Student: What surface of the target does this binder cover?

Tutor: The target is an EfeO-type cupredoxin-like domain-containing protein from Pseudomonadota. The binder, an antibody Fv, covers a patch of strands and loops where acidic and basic side chains lie among aromatic rings. The structures and outcomes here are all computed predictions, with no experiment behind them.

Student: Here are the sequences, numbered sequentially along each chain.

Target: MLMLFLIATDVVAQTPEFEIEIREHLFYPSELRIPAGQKIKLIIRNLDATPEEFESYELNREKVIVGNSQGIVFIGPLKAGEYPFFGEFNPKTAQGKVIVE

Starting design: VH: EVQLLESGGGLVQPGGSLRLSCAASGFTFSDYIMSWVRQAPGKGLEWVSSIGKSGSKTYYADSVKGRFTISRDNSKNTLYLQMNSLRAEDTAVYYCARGERGGGRPTSALDVWGQGTTVTVSS VL: QAVLTQPASLSASPGASASLTCTLRSGINVGGYTIYWYQQKPGSPPQYLLRYATEDYKQQGSGVPSRFSGSKDASANAGILLISGLQSEDEADYYCMIIHSGDRVFGGGTKLTVL

Predicted structure:
């Protein structure tokens, strides 16, 4: 009688990573969808030569991103909903939101 | 003019509870993020808690999570801090502070401060 | 390890300049933060002075004299508050603050004495 043992491997959970680019004082994507209930690593790549400040009261986050560099912003765990963010240095154009679902 | 006035401080035993109030005047209270910042005797400033304009988003320092509850009543222009399970290390002057508005959006600067109310936790 | 470190005390003469430092711990970089500064005189609440992110993105608090200014020293990983033309009323405690991972984090404060 052949007995087959299935060995379940534990997958070490990694913090999900999402990227936002800044180009021409705009966020790409301007609407970012992420899962609820877990910590998220946002990688913000500033492709402009000028600095920008990623800012959101709803996310409770503020980070200056030097021109031609990147910044890392951890967010969550978050409840489902919409969380606006903006670029404090170019607030009329640099706008977006995180959609948590 | 723009004023913040804290009240509700006092002497309380460890494990006790106290509710602080901050009365706001001279500005549209519901447009501003509000914070509590404390200062232990002879020590520096320590952020305690912040609350969004509607009262639905709240944030706490790790040292007070689960024990303190920030709230606001925009119809009464009043900010609150419910403090439970008080400890000796909570002894401080508690300041109410207003978040600055930049370009119609809240910012992180604390641009107006009250005079503070003293909380002493002692047996 | 403290997120922000300020020297406990500093002395300077009337009319001179004082340079107050706010050093970020290793692992975080001053270039990524707007630095907020507050003044507190004995027996009084703190007062907002200014914030500094870059020379193009800075803001003076209401009624704060232009002799107060902010900057950054990238090689020292520090925010700097410069007070020029020191006056006796500038004798106070000075706190820096940043937003770090959602927390408003204050430095330990510097007591400035004007001799």
């Amino acid at each position: 009688m052949l007995m087959l043992f299935l060995i379940a491997t534990d997958v070490v959970a990694q913090t999900p990573e999402f990227e936002i680019e800044i180009r021409e004082h705009l966020f790409y994507p301007s609407e970012l969808r992420i899962p609820a209930g877990q910590k998220i690593k946002l990688i913000i790549r500033n492709l402009d030569a000028t600095p920008e400040e990623f800012e959101s009261y709803e996310l409770n986050r503020e980070k200056v991103i030097v021109g031609n560099s990147q910044g890392i912003v951890f967010i969550g765990p978050l409840k489902a909903g919409e969380y606006p963010f903006f670029g404090e240095f170019n607030p009329k154009t640099a706008q977006g939101k995180v959609i948590v679902e | 003019e723009v004023q913040l006035l804290e009240s509700g401080g006092g002497l309380v035993q460890p494990g006790g509870s106290l509710r602080l109030s901050c009365a706001a005047s001279g500005f549209t209270f519901s447009d501003y993020i509000m914070s509590w910042v404390r200062q232990a005797p002879g020590k520096g400033l320590e952020w305690v808690s912040s609350i969004g304009k509607s009262g639905s988003k709240t944030y706490y320092a790790d040292s007070v999570k689960g024990r303190f509850t920030i709230s606001r009543d925009n119809s009464k222009n009043t900010l609150y801090l419910q403090m439970n399970s008080l400890r000796a290390e909570d002894t401080a002057v508690y300041y109410c502070a207003r978040g600055e508005r930049g370009g119609g959006r809240p910012t992180s600067a604390l641009d107006v401060w009250g005079q503070g109310t003293t909380v002493t936790v002692s047996s | 390890q403290a997120v922000l470190t300020q020297p406990a005390s500093l002395s300077a003469s009337p009319g001179a300049s004082a340079s107050l430092t706010c050093t970020l711990r290793s692992g975080i970089n001053v270039g990524g933060y707007t630095i907020y500064w507050y003044q507190q005189k004995p027996g009084s609440p703190p007062q907002y002075l200014l914030r500094y992110a870059t020379e193009d993105y800075k803001q003076q608090g209401s009624g704060v004299p232009s002799r107060f200014s902010g900057s950054k020293d990238a090689s020292a990983n520090a925010g700097i508050l410069l007070i020029s033309g020191l006056q006796s009323e500038d004798e106070a405690d000075y706190y820096c603050m940043i937003i770090h991972s959602g927390d408003r984090v204050f430095g330990g404060g510097t007591k400035l004495t004007v001799l």

What happens with glutamine in place of VH Ile33, in CDR-H1?

Tutor: Predicted binding is much weaker. Isoleucine rests against target Tyr57, which glutamine only grazes, and the salt bridge from VL Arg51 to target Glu88 also disappears. A polar amide is probably a poor substitute for a hydrophobic surface beside that ring.

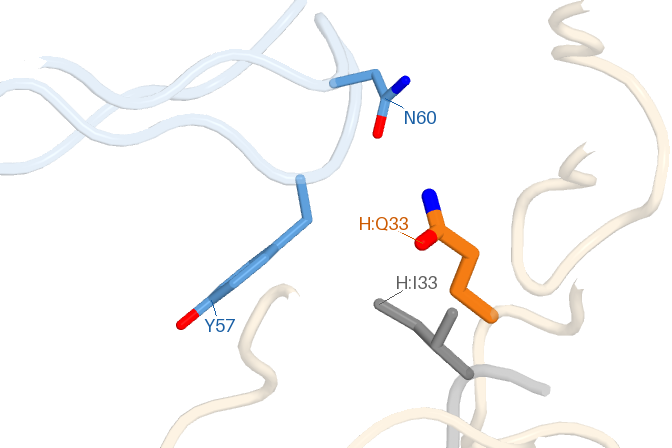
Glutamine (orange) in place of VH Ile33 (gray), with target Tyr57 and Asn60 (blue). In every panel, a dashed line is a polar contact in that particular model; some don't hold up in repeat predictions, and the text doesn't count them.

Student: And aspartate in place of VL Ser101, in CDR-L3?

Tutor: That is a predicted gain, and this variant becomes the working design, the basis for comparison. Serine hardly reaches target Arg61, whereas aspartate hydrogen-bonds to it through the binder's backbone. Its negative charge may also suit the arginine. Meanwhile, VH Lys57 loses its salt bridge to target Glu58 and its contact with target Tyr83.

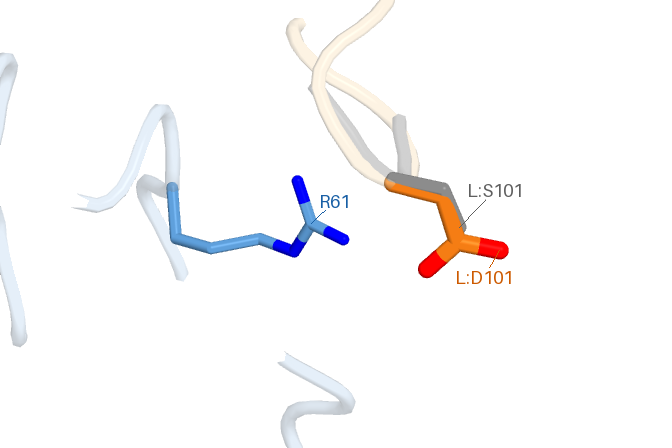
Aspartate in place of VL Ser101, beside target Arg61.

Student: What about methionine in place of VL Tyr57, in CDR-L2?

Tutor: It brings a large predicted loss. Tyrosine lies against target Pro51 and Phe89; methionine keeps Phe89 but trades Pro51 for Glu88. A flat ring seems to fit here better than a flexible chain, and new contacts from VH Lys57 and Pro106 do not compensate.

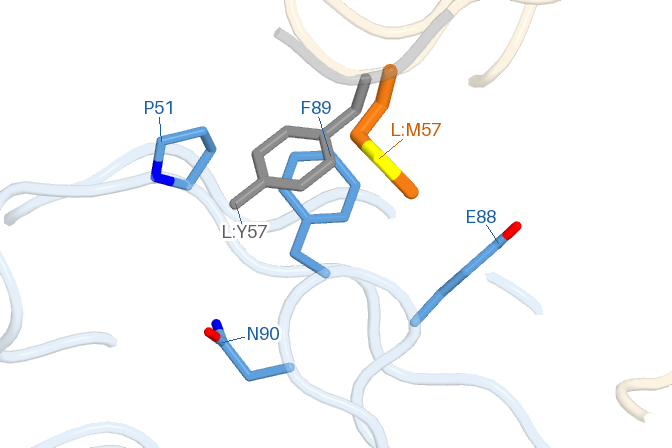
Methionine in place of VL Tyr57, with target Pro51, Glu88, Phe89 and Asn90.

Student: How does arginine fare in place of VL Gly32, in CDR-L1?

Tutor: Predicted binding is far weaker. The backbone-to-backbone hydrogen bond with target Val64 survives, and arginine adds one to the backbone of target Gln70, but VL Asp101 loses its bond to target Arg61. The loop may need a shape that glycine adopts more easily.

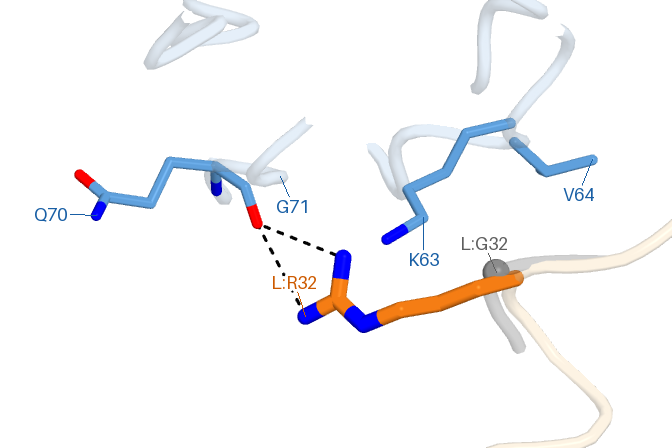
Arginine in place of VL Gly32, near target Lys63, Val64 and Gln70.

Student: And phenylalanine in place of VL Tyr36, also in CDR-L1?

Tutor: The swap gives a predicted loss. Tyrosine both presses against target Glu62 and hydrogen-bonds to it, while phenylalanine scarcely meets it. The missing hydroxyl, a good donor for a carboxylate, is the likely cause. VL Ala53 also slips off target Phe89.

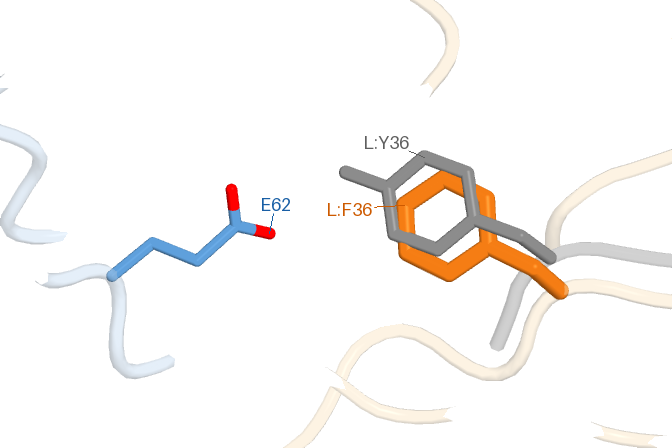
Phenylalanine in place of VL Tyr36, beside target Glu62.

Student: What does phenylalanine do in place of VL Tyr57?

Tutor: Predicted binding is weaker. The ring stays on target Phe89 but no longer covers target Pro51. The setback is smaller than with methionine, suggesting that the ring does part of the job and the hydroxyl adds reach or helps position it.

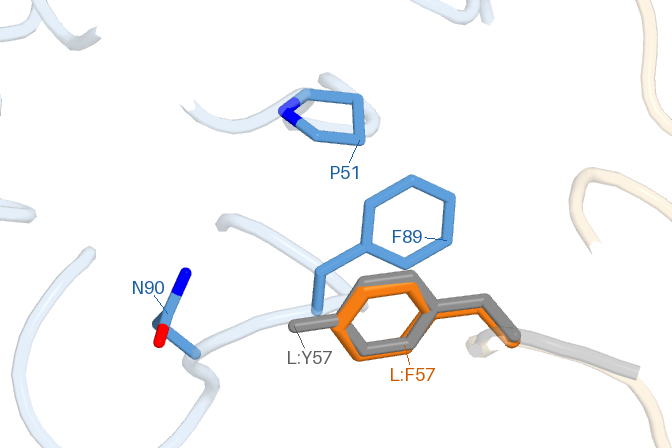
Phenylalanine in place of VL Tyr57, with target Pro51, Phe89 and Asn90.

Student: And methionine in place of VH Ile33?

Tutor: There is a predicted loss. Methionine settles against target Asn60 instead of target Tyr57. It costs less than glutamine, so hydrophobicity probably helps, but isoleucine's compact, branched shape appears to matter too.

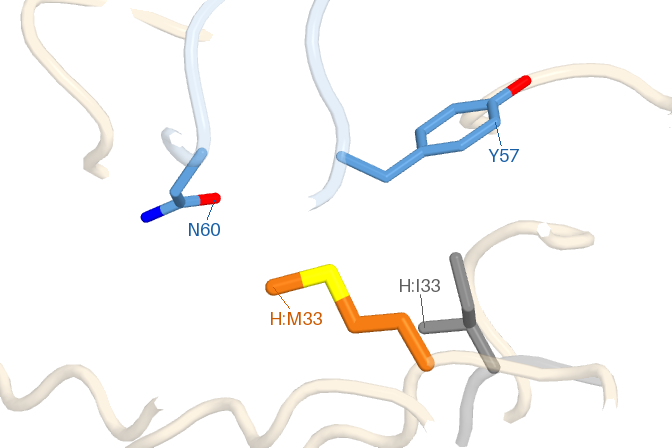
Methionine in place of VH Ile33, near target Tyr57 and Asn60.

Student: What about glutamate in place of VH Ser50, in CDR-H2?

Tutor: The predicted loss is large. Serine only brushes target Tyr57, and glutamate only brushes target Asn60. Elsewhere, VH gains some contacts, but CDR-L3 loses hydrogen bonds to target Asn60 and Arg61, and VL Tyr57 leaves target Pro51. A longer, charged side chain may unsettle the fit across both chains.

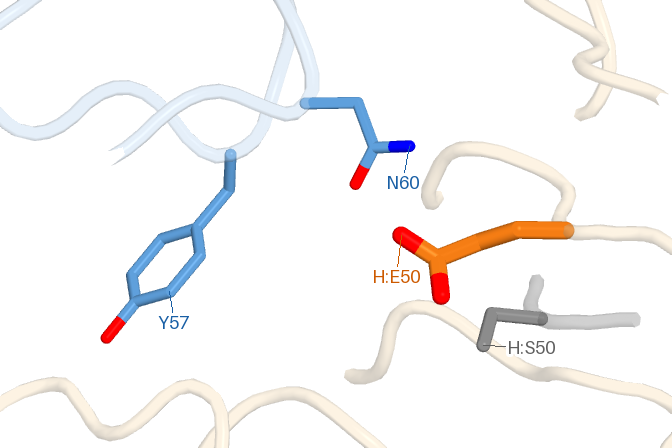
Glutamate in place of VH Ser50, with target Tyr57 and Asn60.

Student: And histidine in place of VL Tyr33, in CDR-L1?

Tutor: Predicted binding is about the same, so tyrosine stays. Although it hydrogen-bonds to target Lys63 in the starting design, in the working design it merely skims target Lys63 and Val64, as does histidine.

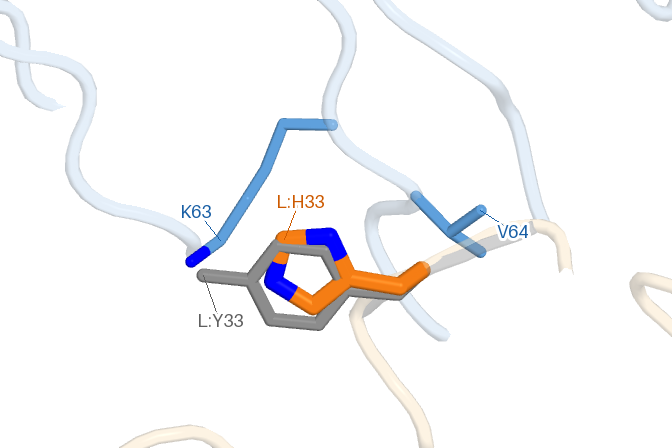
Histidine in place of VL Tyr33, near target Lys63 and Val64.

Student: How does glutamine do in place of VH Tyr59, in CDR-H2?

Tutor: This variant has weaker predicted binding. Both side chains lie against target Tyr57 and Asn60. However, tyrosine hydrogen-bonds to the backbone of target Tyr57 and Glu58, while glutamine bonds only to Tyr57. The rigid ring probably holds its hydroxyl within reach of both.

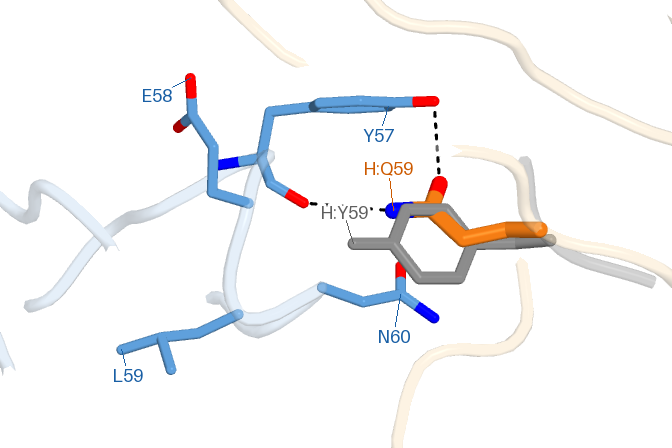
Glutamine in place of VH Tyr59, with target Tyr57, Glu58, Leu59 and Asn60.

Student: And alanine in place of VH Ser108, in CDR-H3?

Tutor: Predicted binding is essentially unchanged, and serine is kept. Alanine gives up the hydrogen bond to target Glu62, so that bond seems more dispensable than the one VL Tyr36 makes to the same glutamate.

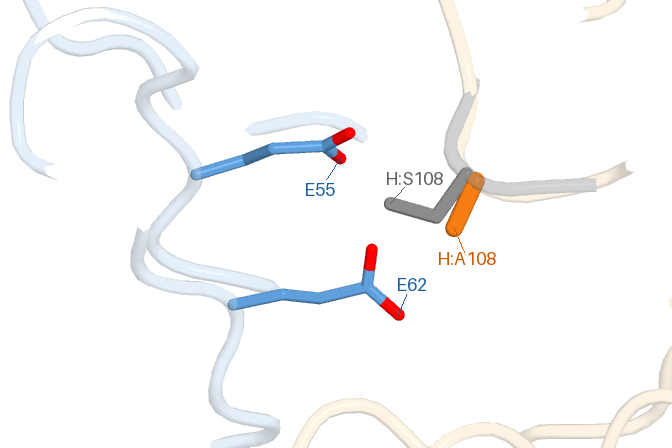
Alanine in place of VH Ser108, near target Glu55 and Glu62.

Student: What about alanine in place of VL Gly31, in CDR-L1?

Tutor: Predicted binding is stronger, and VL Ala31 joins Asp101 in the working design. Glycine and alanine alike make only glancing contact with target Val64 and Val66, so the contacts do not explain it. The added methyl might steady the loop.

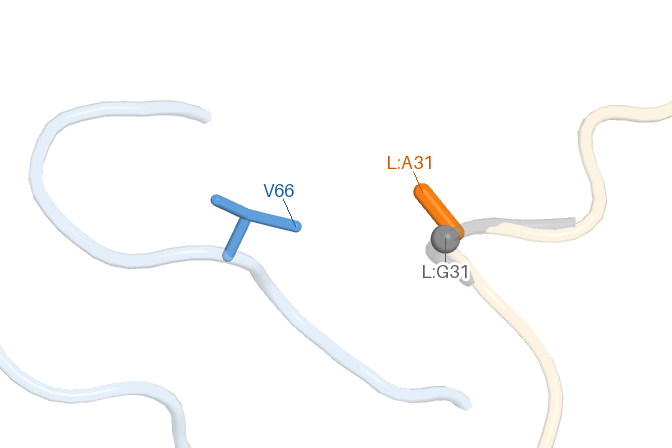
Alanine in place of VL Gly31, beside target Val66.

Student: And glutamine in place of VL Gly102, in CDR-L3?

Tutor: That produces a large predicted loss. Its backbone hydrogen bond to target Asn60 persists, but VH Ile51, Gly52 and Lys57 lose theirs to target Tyr57, even as CDR-H2 picks up other contacts. Added bulk may shift how the target sits between the chains.

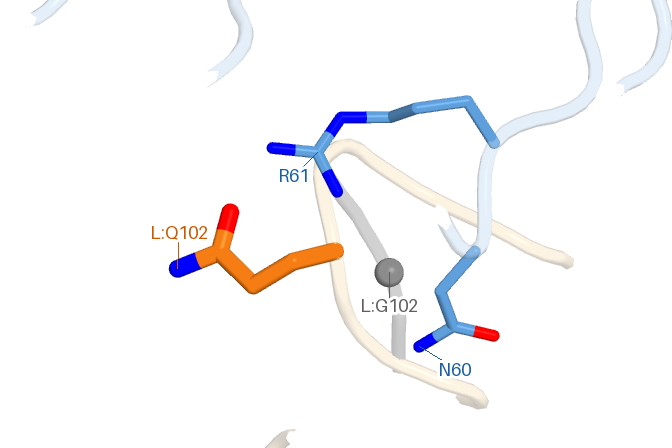
Glutamine in place of VL Gly102, with target Asn60 and Arg61.

Student: What happens with arginine in place of VH Gly102, in CDR-H3?

Tutor: The result is a predicted gain, and the working design takes on VH Arg102. Neither residue keeps a consistent contact with the target, leaving the cause unclear. Long-range attraction to the acidic surface or a less flexible loop is possible.

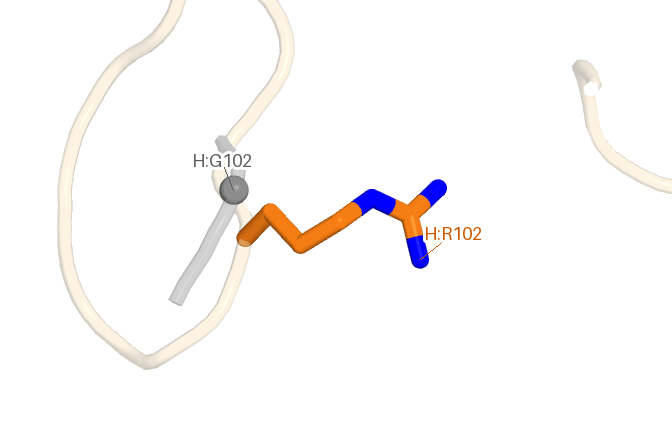
Arginine in place of VH Gly102, with no target residue close enough to show.

Student: And glycine in place of VL Asp101?

Tutor: Predicted binding becomes much weaker. In the current working design, aspartate only grazes target Asn60 and Arg61, and glycine grazes just Arg61. Yet the backbone bonds from VH Ile51, Gly52 and Lys57 to target Tyr57 vanish. Since serine also trails aspartate, the charge may help, and glycine may additionally loosen the loop.

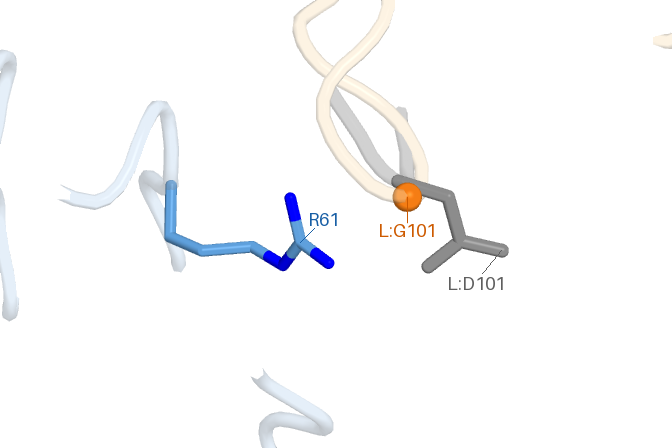
Glycine in place of VL Asp101, beside target Arg61.

Student: What does arginine in place of VL Gly32 do now that alanine sits next door?

Tutor: The predicted loss is again large. Arginine keeps the backbone bond with target Val64 and reaches the backbone of target Gln70 as before. This time VH Lys57 lets go of target Tyr57, and VL Arg104 of target Asn60. The same outcome in both settings suggests a real preference for glycine in the predictions.

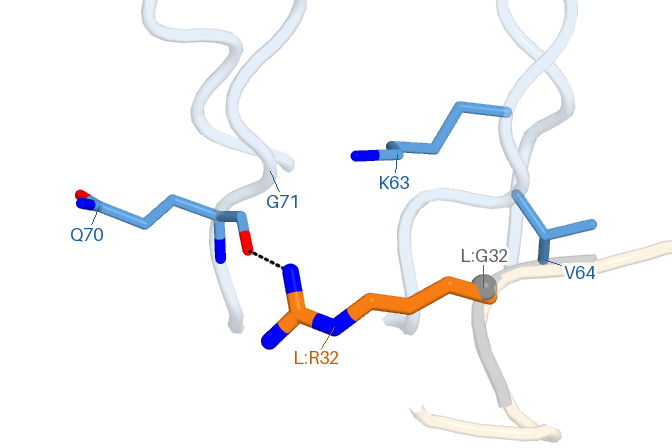
Arginine in place of VL Gly32, with target Lys63, Val64, Gln70 and Gly71.

Student: And arginine in place of VH Tyr59?

Tutor: Binding is predicted to be far weaker. Arginine still leans on target Asn60, but loses tyrosine's packing against target Tyr57 and its bonds to the target's backbone. It also brings a positive charge close to target Arg61, which may explain why it costs more than glutamine. VH Lys57 and VL Arg104 lose hydrogen bonds as well.

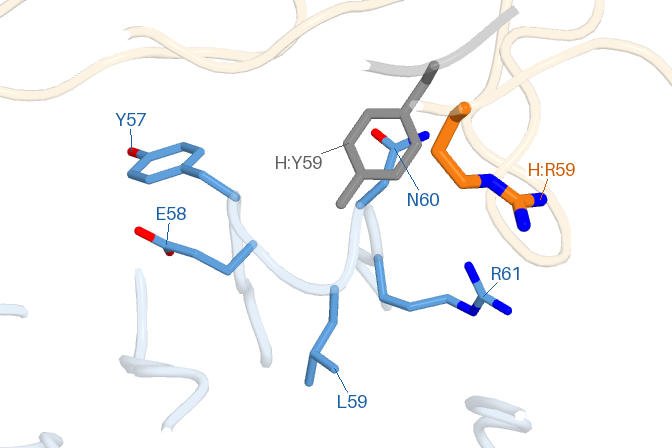
Arginine in place of VH Tyr59, with target Tyr57, Glu58, Asn60 and Arg61.

Student: Which variant ranks highest overall?

Tutor: The one combining aspartate in place of VL Ser101, alanine in place of VL Gly31 and arginine in place of VH Gly102. Its predicted binding is much stronger than the starting design's, and its interface is modelled with confidence.

Its sequence is: VH: EVQLLESGGGLVQPGGSLRLSCAASGFTFSDYIMSWVRQAPGKGLEWVSSIGKSGSKTYYADSVKGRFTISRDNSKNTLYLQMNSLRAEDTAVYYCARGERRGGRPTSALDVWGQGTTVTVSS VL: QAVLTQPASLSASPGASASLTCTLRSGINVAGYTIYWYQQKPGSPPQYLLRYATEDYKQQGSGVPSRFSGSKDASANAGILLISGLQSEDEADYYCMIIHDGDRVFGGGTKLTVL

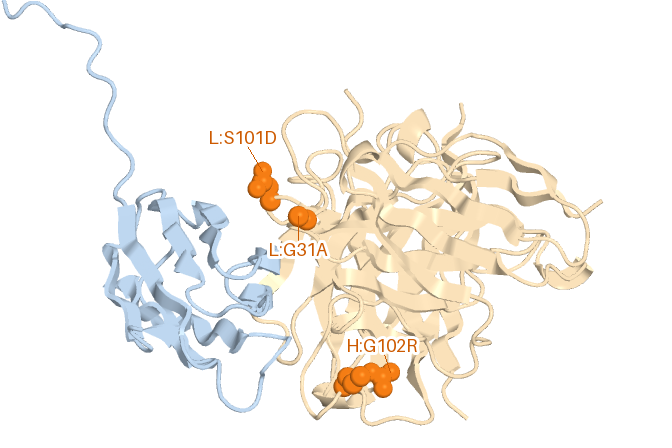
The whole complex, with the target pale blue, the binder pale orange and the side chains that differ from the start as orange spheres.

Student: So what does this target want from a binder?

Tutor: The predictions favor surrounding target Tyr57 with a branched, hydrophobic VH Ile33, the CDR-H2 backbone, and the ring and hydroxyl of VH Tyr59. They also favor VL Tyr36 as a hydrogen-bond donor to target Glu62, and VL Tyr57 spanning target Pro51 and Phe89. Small residues are preferred where the binder's backbone meets the target, at VL Gly32, VL Gly102 and VH Ser50. Around that core, they favor an acidic VL Asp101, a small VL Ala31 and a basic VH Arg102, despite little direct contact.

They argue against long side chains at those backbone contacts, replacing the anchoring tyrosines, and positive charge at VH position 59, near target Arg61. A single attractive contact is also a poor guide: the salt bridge from VH Lys57 to target Glu58 returns in many variants with weaker predicted binding.